# Designing an antibody Fv against a HigA2-like protein

The target is a HigA2-like helix-turn-helix domain-containing protein from unclassified Mesorhizobium.

Target sequence: MAATHPRRMNREGNSDTINLRSSSKAARDELRSALTATVARRELSQTDAAKLCRTDQPTMSKVMAGRVDSISIDQLARWLTALGCTVEIHLYGPVVDQDGALRVVIHE

Starting Fv, numbered sequentially along each chain: VH: EVQLVQSGAEVKKPGESLKISCKGSGYNFATTIVGWVRQMPGKGLEWMGDIYALQDSPTYSEKFKVQVTISADKSISTAYLQWSSLKASDTAMYYCARVDIGMGPDGGPFLDYWGQGTLVTVSS VL: DIVMTQTPLSLSVTPGQPASISCRSSQSLVEGNGNRNLHWYLQKPGQSPQLLIYKVSNRDSGVPDRFSGSGSGTDFTLKISRVEAEDVGVYYCSQDGSLHETFGQGTKVEIK

In silico complex, binder last:
């Protein structure tokens, strides 16, 4: 007796989708931590940091606290450059038999 | 030694364009923010907006965001305020001021140094 | 935007007497970390505004100690312990703790 096979994709929202969001979330968390460290290293108040980043202090505070999961890598990179960081993106070619990765490397 | 020096007074007619300037010296202009403040005759101070020169990133008061353009040229340490079409109601004194982005607990932001003002007169 | 309300709008003072100016904001100007984003500026007749007090209570360089600022939350006060002729002008409170700065209406201080 063959059971009806539901579409893998929709049911799971699913392991492939979760993997991609998990990968991106880890990278965003690394950049968010770098943002917090940069603000501290420069001895900036959150208000000063927000002003340089052309945003308001409540928004900056929420992002630094990890309470805005929707913030993009692009936005975090733009904030880091506004605070004086250099953000480089390095692409390494595919490695046979390994999944791709999205990771952040901080050079201090 | 910090100074903000503004361009001279202007007399214009409605519909004309205008670009006034604010040149900073005695500090690192590129890494600070320069604000613009309007004072209409006999009235108080109104913040118009500011610009972070390093990122070429202006911010505007909602009142002014479609009326003026704020820009900067960091190679000559100069900020600009610009109208594409002046109105008689634009007659005012315009000040630039440096936003102190502070170091340590007593740091900014606040307007620590002000230009001398540029009087703009727009009359038909 | 945060609305800043000053009282009084005009103040006439006998030389040597104290003066007090109130500033109220429509939202708290005290951040969770204790940072206080309220400042005072003085515009003397015919001059540009100048910074007087920053972060509620810190006098700018060269400001006499007869000027003092205080307050918290939404209520702030500038005091001049003994008004002198050079203190005439318009005093503005401001906030710049948000992306959009705002000024109070100004308080004109005169010698009577």
């Amino acid at each position: 007796m063959a059971a009806t096979h539901p579409r893998r994709m929709n049911r799971e929202g699913n392991s492939d989708t979760i993997n991609l969001r998990s990968s991106s979330k880890a990278a965003r968390d690394e950049l968010r931590s770098a943002l917090t460290a940069t603000v501290a290293r420069r001895e900036l108040s959150q208000t000063d940091a927000a002003k340089l980043c052309r945003t308001d202090q409540p928004t900056m505070s929420k992002v630094m606290a990890g309470r805005v999961d929707s913030i993009s890598i692009d936005q975090l990179a733009r904030w880091l450059t506004a605070l004086g960081c250099t953000v480089e993106i390095h692409l390494y070619g595919p490695v046979v038999d390994q999944d791709g990765a999205l990771r952040v490397v901080i050079h201090e | 030694e910090v100074q903000l020096v503004q361009s001279g007074a202007e007399v214009k007619k409605p519909g004309e364009s205008l670009k006034i300037s604010c040149k900073g010296s005695g500090y690192n202009f590129a890494t600070t923010i320069v604000g613009w403040v309007r004072q209409m005759p006999g009235k108080g101070l109104e913040w118009m907006g500011d610009i972070y020169a390093l990122q070429d990133s202006p911010t505007y008061s909602e009142k002014f965001k479609v009326q003026v353009t704020i820009s900067a040229d960091k190679s000559i340490s100069t900020a600009y305020l610009q109208w594409s079409s002046l109105k008689a109601s634009d007659t005012a004194m315009y000040y630039c001021a440096r936003v102190d982005i502070g170091m340590g607990p007593d740091g900014g932001p606040f307007l620590d140094y002000w230009g001398q003002g540029t009087l703009v007169t727009v009359s038909s | 935007d945060i609305v800043m309300t000053q009282t009084p709008l005009s103040l006439s003072v006998t030389p040597g007497q104290p003066a007090s100016i109130s500033c109220r904001s429509s939202q708290s100007l005290v951040e969770g970390n204790g940072n206080r984003n309220l400042h005072w500026y003085l515009q003397k007749p015919g001059q540009s505004p100048q910074l007087l007090i920053y972060k509620v209570s810190n006098r700018d360089s060269g400001v006499p100690d007869r000027f003092s600022g205080s307050g918290s939350g939404t209520d702030f006060t500038l005091k001049i312990s003994r008004v002198e002729a050079e203190d005439v002008g318009v005093y503005y409170c401001s906030q710049d703790g948000s992306l959009h700065e705002t000024f109070g209406q100004g308080t004109k201080v005169e010698i009577k």

Every structure and binding outcome here comes from computation rather than experiment.

## The loops facing target E43 to P58

Problem: Is the VH V99L + VL N33D + VL G97F variant predicted to be a stronger binder than the starting design?

Solution: Yes, it is predicted to be stronger, and it becomes the baseline. The starting Fv cannot be placed reliably on the target, but this variant can. VH L99 rests against target K51, VL D33 packs against target Q46 and hydrogen-bonds to its backbone, and VL F97 grazes target T47, Q57 and P58. The edits arrive together, so none earns sole credit.

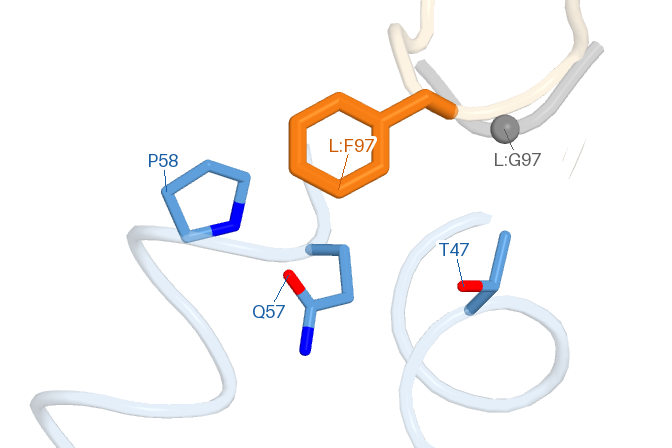
VL G97F beside target T47, Q57 and P58, with the old side chain gray, the new one orange and target residues blue. Dashes in these pictures mark polar contacts in a single prediction; the text goes by what most predictions agree on, which may be fewer bonds.

Problem: How does VH G104S + VL E31D look for binding?

Solution: Promising: predicted binding improves, and both edits join the baseline. The shorter acid at VL 31 still lies against target Q57 and adds a hydrogen bond to target T47. VH 104 loses its backbone hydrogen bond with target E43, while the VH G108 backbone gains one to target D48. The gains may outweigh the loss.

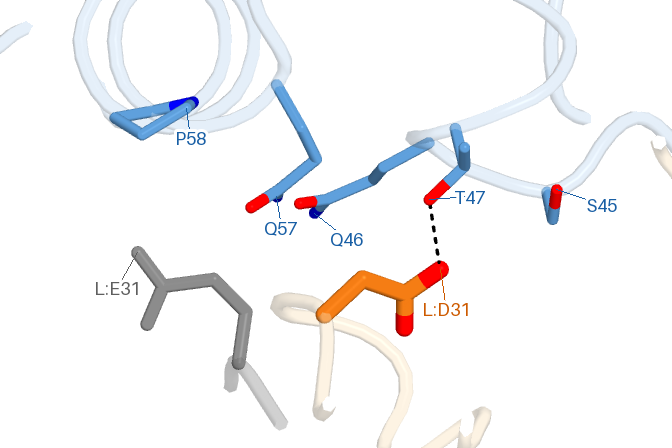
VL E31D with target S45, Q46, T47, Q57 and P58.

Problem: Would VL N37L be a step backward for this binder?

Solution: No, the prediction is more like standing still, so the baseline keeps VL N37. Leucine preserves the packing against target T47 but cannot hydrogen-bond to it, and the bond from VH G108 to target D48 also goes. New packing, of VL D31 against target T47 and VL D96 against target K51, may compensate.

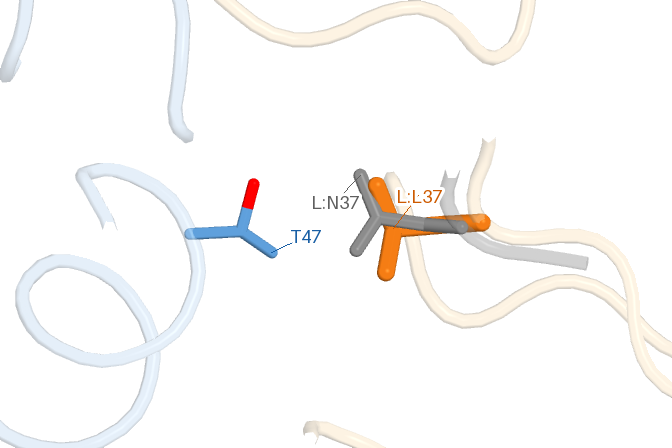
VL N37L with target T47.

Problem: Should I expect VH G108T + VL G32S to boost binding?

Solution: No, expect a steep decline; the baseline stays. VL S32 forms hydrogen bonds to target Q46 and Q57, which glycine only brushed, but CDR-H3 loses much of its hold. VH 108 gives up backbone hydrogen bonds to target S45 and D48, VH G102 loses its bond to target D48, and VH P109 comes off target T47 and K51. Branched threonine may disturb a loop shape that glycine permits.

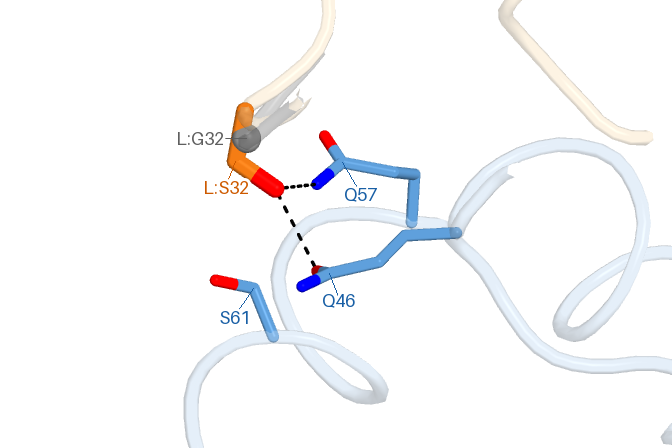
VL G32S with target Q46, Q57 and S61.

Problem: What is the call on VH M103R + VL E101T: keep, cut, or indifferent?

Solution: Keep; modelled binding improves, making this the baseline. VH R103 just reaches target E43, where methionine had no lasting contact, and VL 101 remains at the fringe of target K51. VL D96 trades a backbone hydrogen bond to that lysine for packing, and VH G108 loses its bond to target D48. These contacts do not clearly explain the gain, though a more positive binder may suit the target's acids.

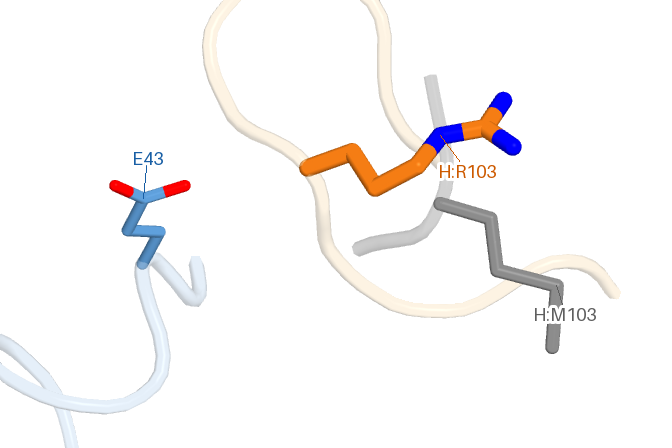
VH M103R near target E43, with the old binder laid onto the new pose.

Problem: Is the VH G108A + VL G32F variant predicted to be a stronger binder?

Solution: No, it is predicted to be far weaker and is dropped. VH A108 loses glycine's light touch on target S45 and D48. VL F32 settles against target Q46, but VL D33 stops packing there, as do VL N37 at target T47 and VL F97 at target Q57. Added bulk at either glycine may displace its neighbours.

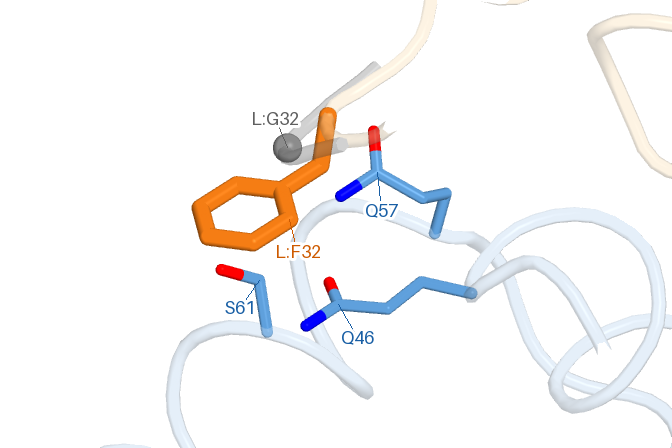
VL G32F with target Q46, Q57 and S61.

## CDR-L3 and CDR-H2 around target K51, R54 and A82

Problem: How does VL D96Y + VL F97K look for binding?

Solution: Poor; computed binding deteriorates sharply, and the baseline stands. The variant has no dependable docked position. In the baseline, VL D96 forms a salt bridge with target K51, and VL F97 lies against target Q57 and P58. Removing that acid and that ring while adding a positive charge near the target's lysine plausibly undoes this patch.

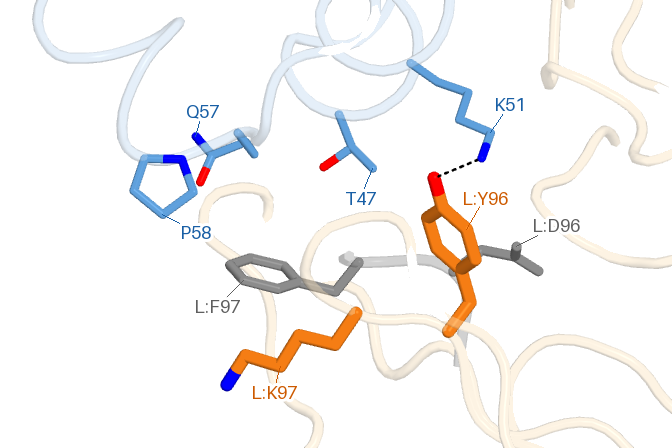
VL D96Y + VL F97K with target T47, K51, Q57 and P58.

Problem: Would VH Q55I set this binder back?

Solution: No, predicted binding holds about level, and the baseline keeps glutamine. Both side chains pack against target A82, but only glutamine hydrogen-bonds to the backbone of target T81. That bond seems to matter little, or isoleucine's nonpolar contact makes up for it.

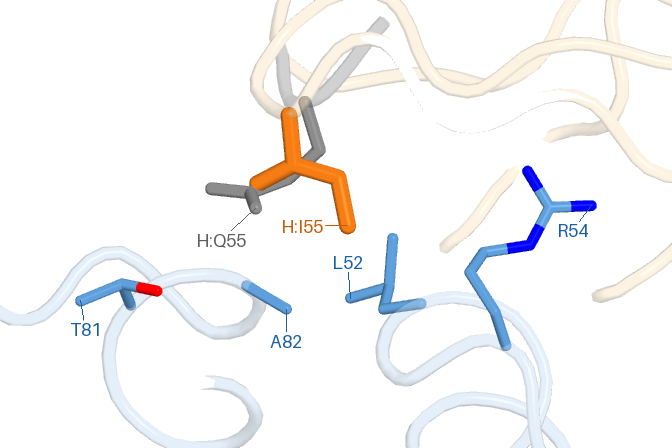
VH Q55I with target L52, R54, T81 and A82.

Problem: Should I expect VH R103K + VL D96K to boost binding?

Solution: No, expect a large decline, so neither edit is kept. The model finds no convincing arrangement for the complex. VH R103K preserves the charge at a glancing contact with target E43, whereas VL D96K turns the salt-bridge partner of target K51 into a like charge. That reversal is the likelier cause, although it is not tested alone.

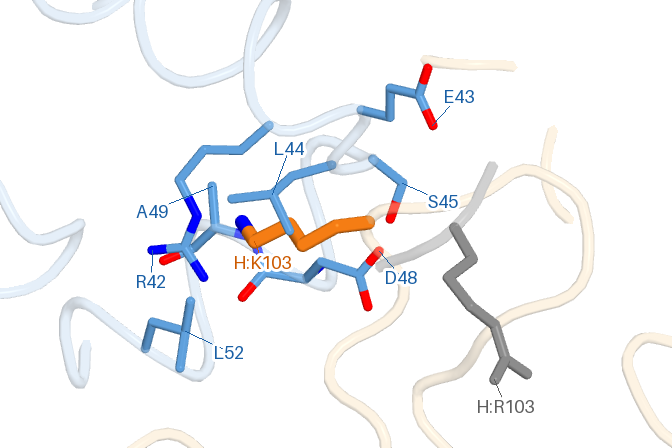
VH R103K with target R42, E43, L44, S45, D48, A49 and L52, with the variant laid onto the earlier design's pose.

Problem: Keep, cut, or indifferent: where does VH Y52R + VL L99R fall?

Solution: Cut; predicted binding is far worse, and the docking becomes uncertain. In the baseline, VH Y52 sits against target L52, R54 and A82 and hydrogen-bonds to the A82 backbone, while VL L99 lies along target K51, R54 and T55. Lysine and arginine have long carbon stems that welcome nonpolar neighbours, but their charged tips probably repel incoming arginines.

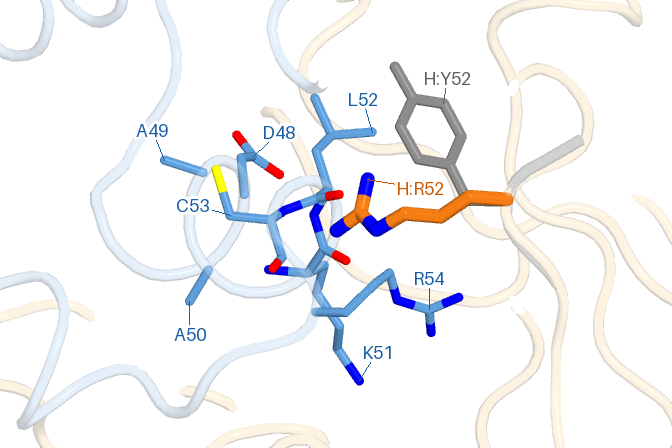
VH Y52R with target D48, A49, A50, K51, L52, C53 and R54, with the variant laid onto the earlier design's pose.

Problem: Is the VH Y52W + VH G108Y + VL G32L variant predicted to be a stronger binder?

Solution: No, it is modelled as much weaker, and the baseline stays. No trustworthy complex emerges. Tryptophan enlarges the ring facing target L52, R54 and A82 and lacks tyrosine's hydroxyl. Bulky residues also replace VH G108, near target S45 and D48, and VL G32, near target Q46 and Q57. Crowding at any of these sites could be responsible.

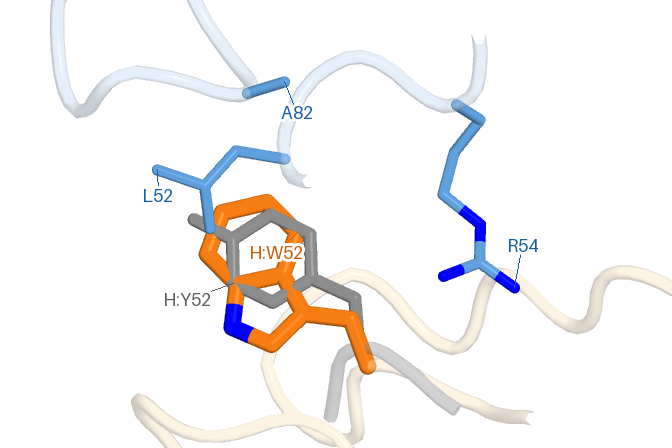
VH Y52W with target L52, R54 and A82.

## The rim at target E43 to T47

Problem: How does VH S57N + VH R103Y look for binding?

Solution: Poor; predicted binding deteriorates, and the variant is set aside. VH N57 keeps serine's packing and backbone hydrogen bond with target R54. VH Y103 makes fuller contact with target E43 than arginine does, but has no positive charge. Charge may count for more than packing here, though the asparagine could also carry a cost.

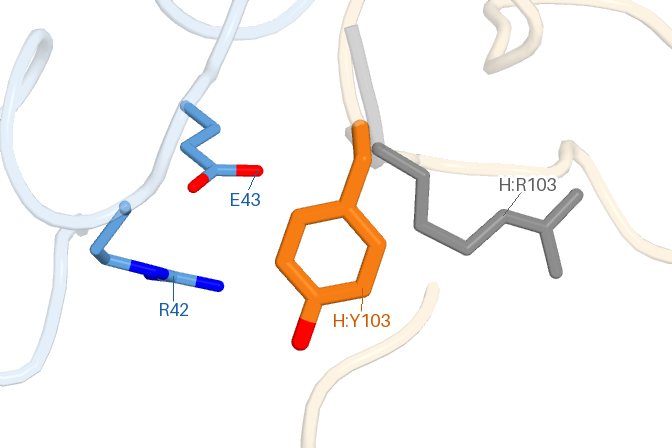
VH R103Y with target R42 and E43.

Problem: Would VL D33L be a step backward?

Solution: Yes, computed binding worsens greatly, so aspartate stays. VL D33 nestles against target S45 and Q46 and hydrogen-bonds to the Q46 backbone; with leucine, the Fv can no longer be placed with confidence. Target Q46 begins a helix, where exposed backbone NH groups often welcome a carboxylate. Leucine's side chain cannot accept such a bond, which likely explains the loss.

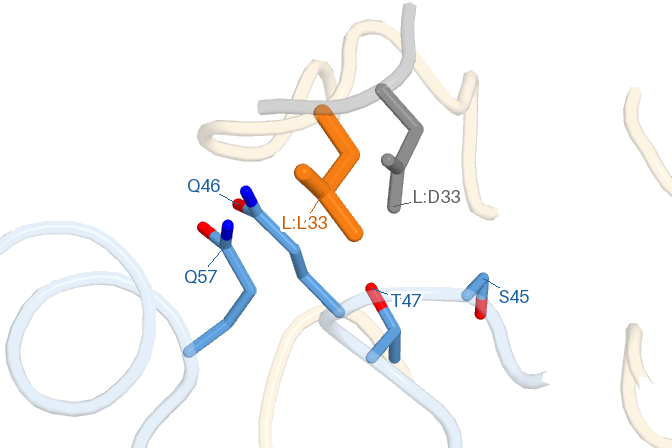
VL D33L with target S45, Q46, T47 and Q57, with the variant laid onto the earlier design's pose.

Problem: Should I expect a boost from VH G102R + VL D31G?

Solution: No, expect a severe drop; the baseline is unchanged. VH R102 only skims target E43 and D48, as glycine did, and no longer touches target L44. VL G31 loses the hydrogen bond to target T47 and most of the contact with target Q57, while VL L99 stops packing against target K51. The arginine appears to offer nothing in exchange.

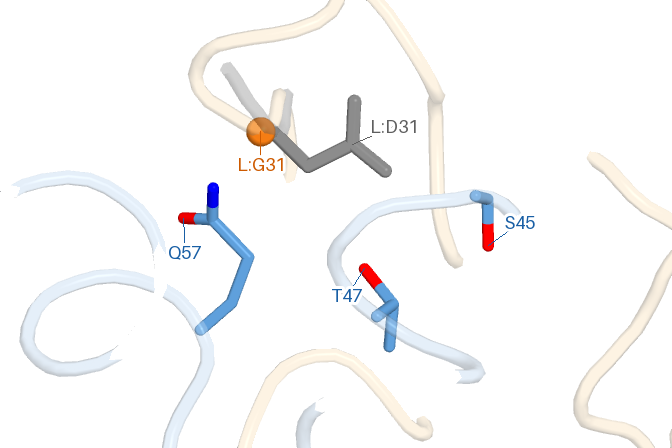
VL D31G with target S45, T47 and Q57.

## The VH loops over target D48 to R54

Problem: What is the call on VH D100R: keep, cut, or indifferent?

Solution: Keep; predicted binding improves, and this becomes the baseline. Either residue makes only marginal contact with target D48, but the VH G108 backbone regains its hydrogen bond to that acid. Swapping a negative charge for a positive one may relieve repulsion and help CDR-H3 settle.

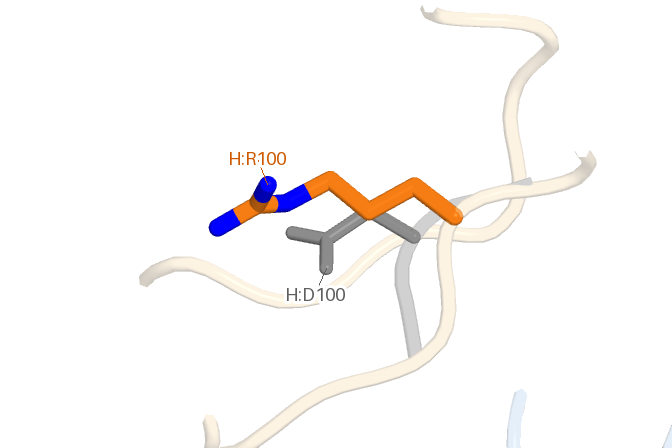
VH D100R, with no target residue close enough to be drawn.

Problem: Is the VH I33W variant predicted to be a stronger binder?

Solution: No, it is predicted to be far weaker, so isoleucine remains. VH I33 fits against target K51 and L52, whereas tryptophan meets target K51 and R54. VH D50 switches its salt bridge from target R54 to K51, and VH Y52 loses its packing against target L52 and its bond to the target A82 backbone. VH S57 gains a hydrogen bond to target R54 and VH I101 gains packing against target K51, but the large ring seems to disrupt more than it adds.

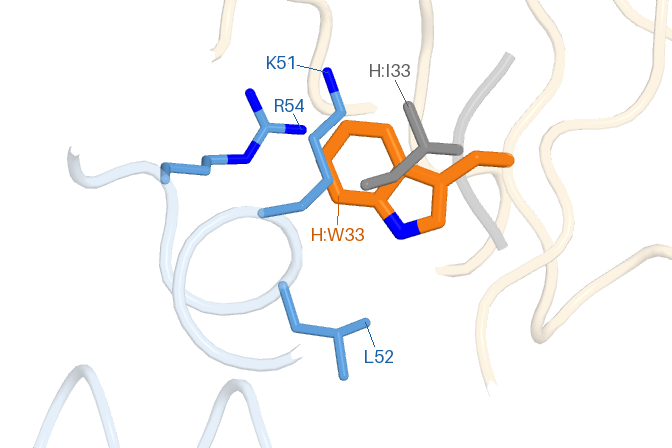
VH I33W with target K51, L52 and R54.

## The whole interface

The best design carries VH V99L + D100R + M103R + G104S and VL E31D + N33D + G97F + E101T. It is predicted to bind far better than the start, with moderate confidence in the modelled interface.

Final sequence: VH: EVQLVQSGAEVKKPGESLKISCKGSGYNFATTIVGWVRQMPGKGLEWMGDIYALQDSPTYSEKFKVQVTISADKSISTAYLQWSSLKASDTAMYYCARLRIGRSPDGGPFLDYWGQGTLVTVSS VL: DIVMTQTPLSLSVTPGQPASISCRSSQSLVDGDGNRNLHWYLQKPGQSPQLLIYKVSNRDSGVPDRFSGSGSGTDFTLKISRVEAEDVGVYYCSQDFSLHTTFGQGTKVEIK

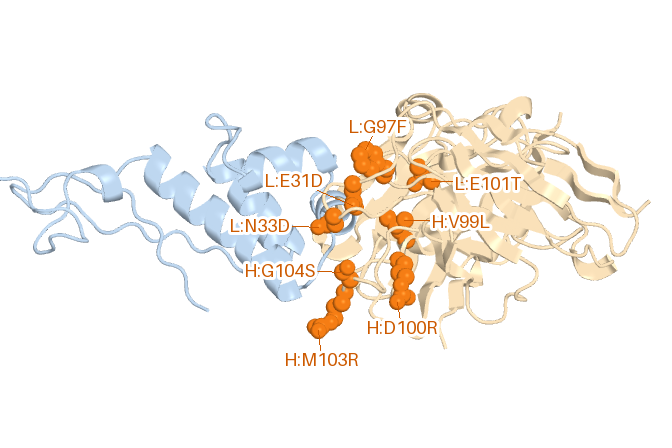
The final complex, with the target pale blue, the binder pale orange and side chains that differ from the start as orange spheres.

Around target K51, L52 and R54, the predictions favor acids for the charged tips and nonpolar side chains for packing. VL D96 pairs with target K51 and VH D50 with target R54, while VH I33, L99, I101 and P109 and VL L99 pack around this patch. VH Y52 adds an aromatic ring and a bond to the target A82 backbone, and VH S57 and T59 hydrogen-bond to target R54.

At target Q46 and T47, they favor short hydrogen-bond acceptors, VL D33 and D31, with the ring of VL F97 covering nearby target Q57 and P58. Toward target E43 and D48, they favor a positive CDR-H3. In the final model VH R103 forms a salt bridge with target E43, VH R100 adds charge with little contact, and the backbones of VH G102, S104 and G108 supply hydrogen bonds.

The predictions tolerate isoleucine at VH 55 and leucine at VL 37, without gain. They disfavor leucine at VL 33 and tryptophan at VH 33. From combined edits only, they also argue against positive charges at VH 52 or VL 96, 97 and 99, against removing the acid at VL 31, and against enlarging the glycines at VH 102, VH 108 and VL 32.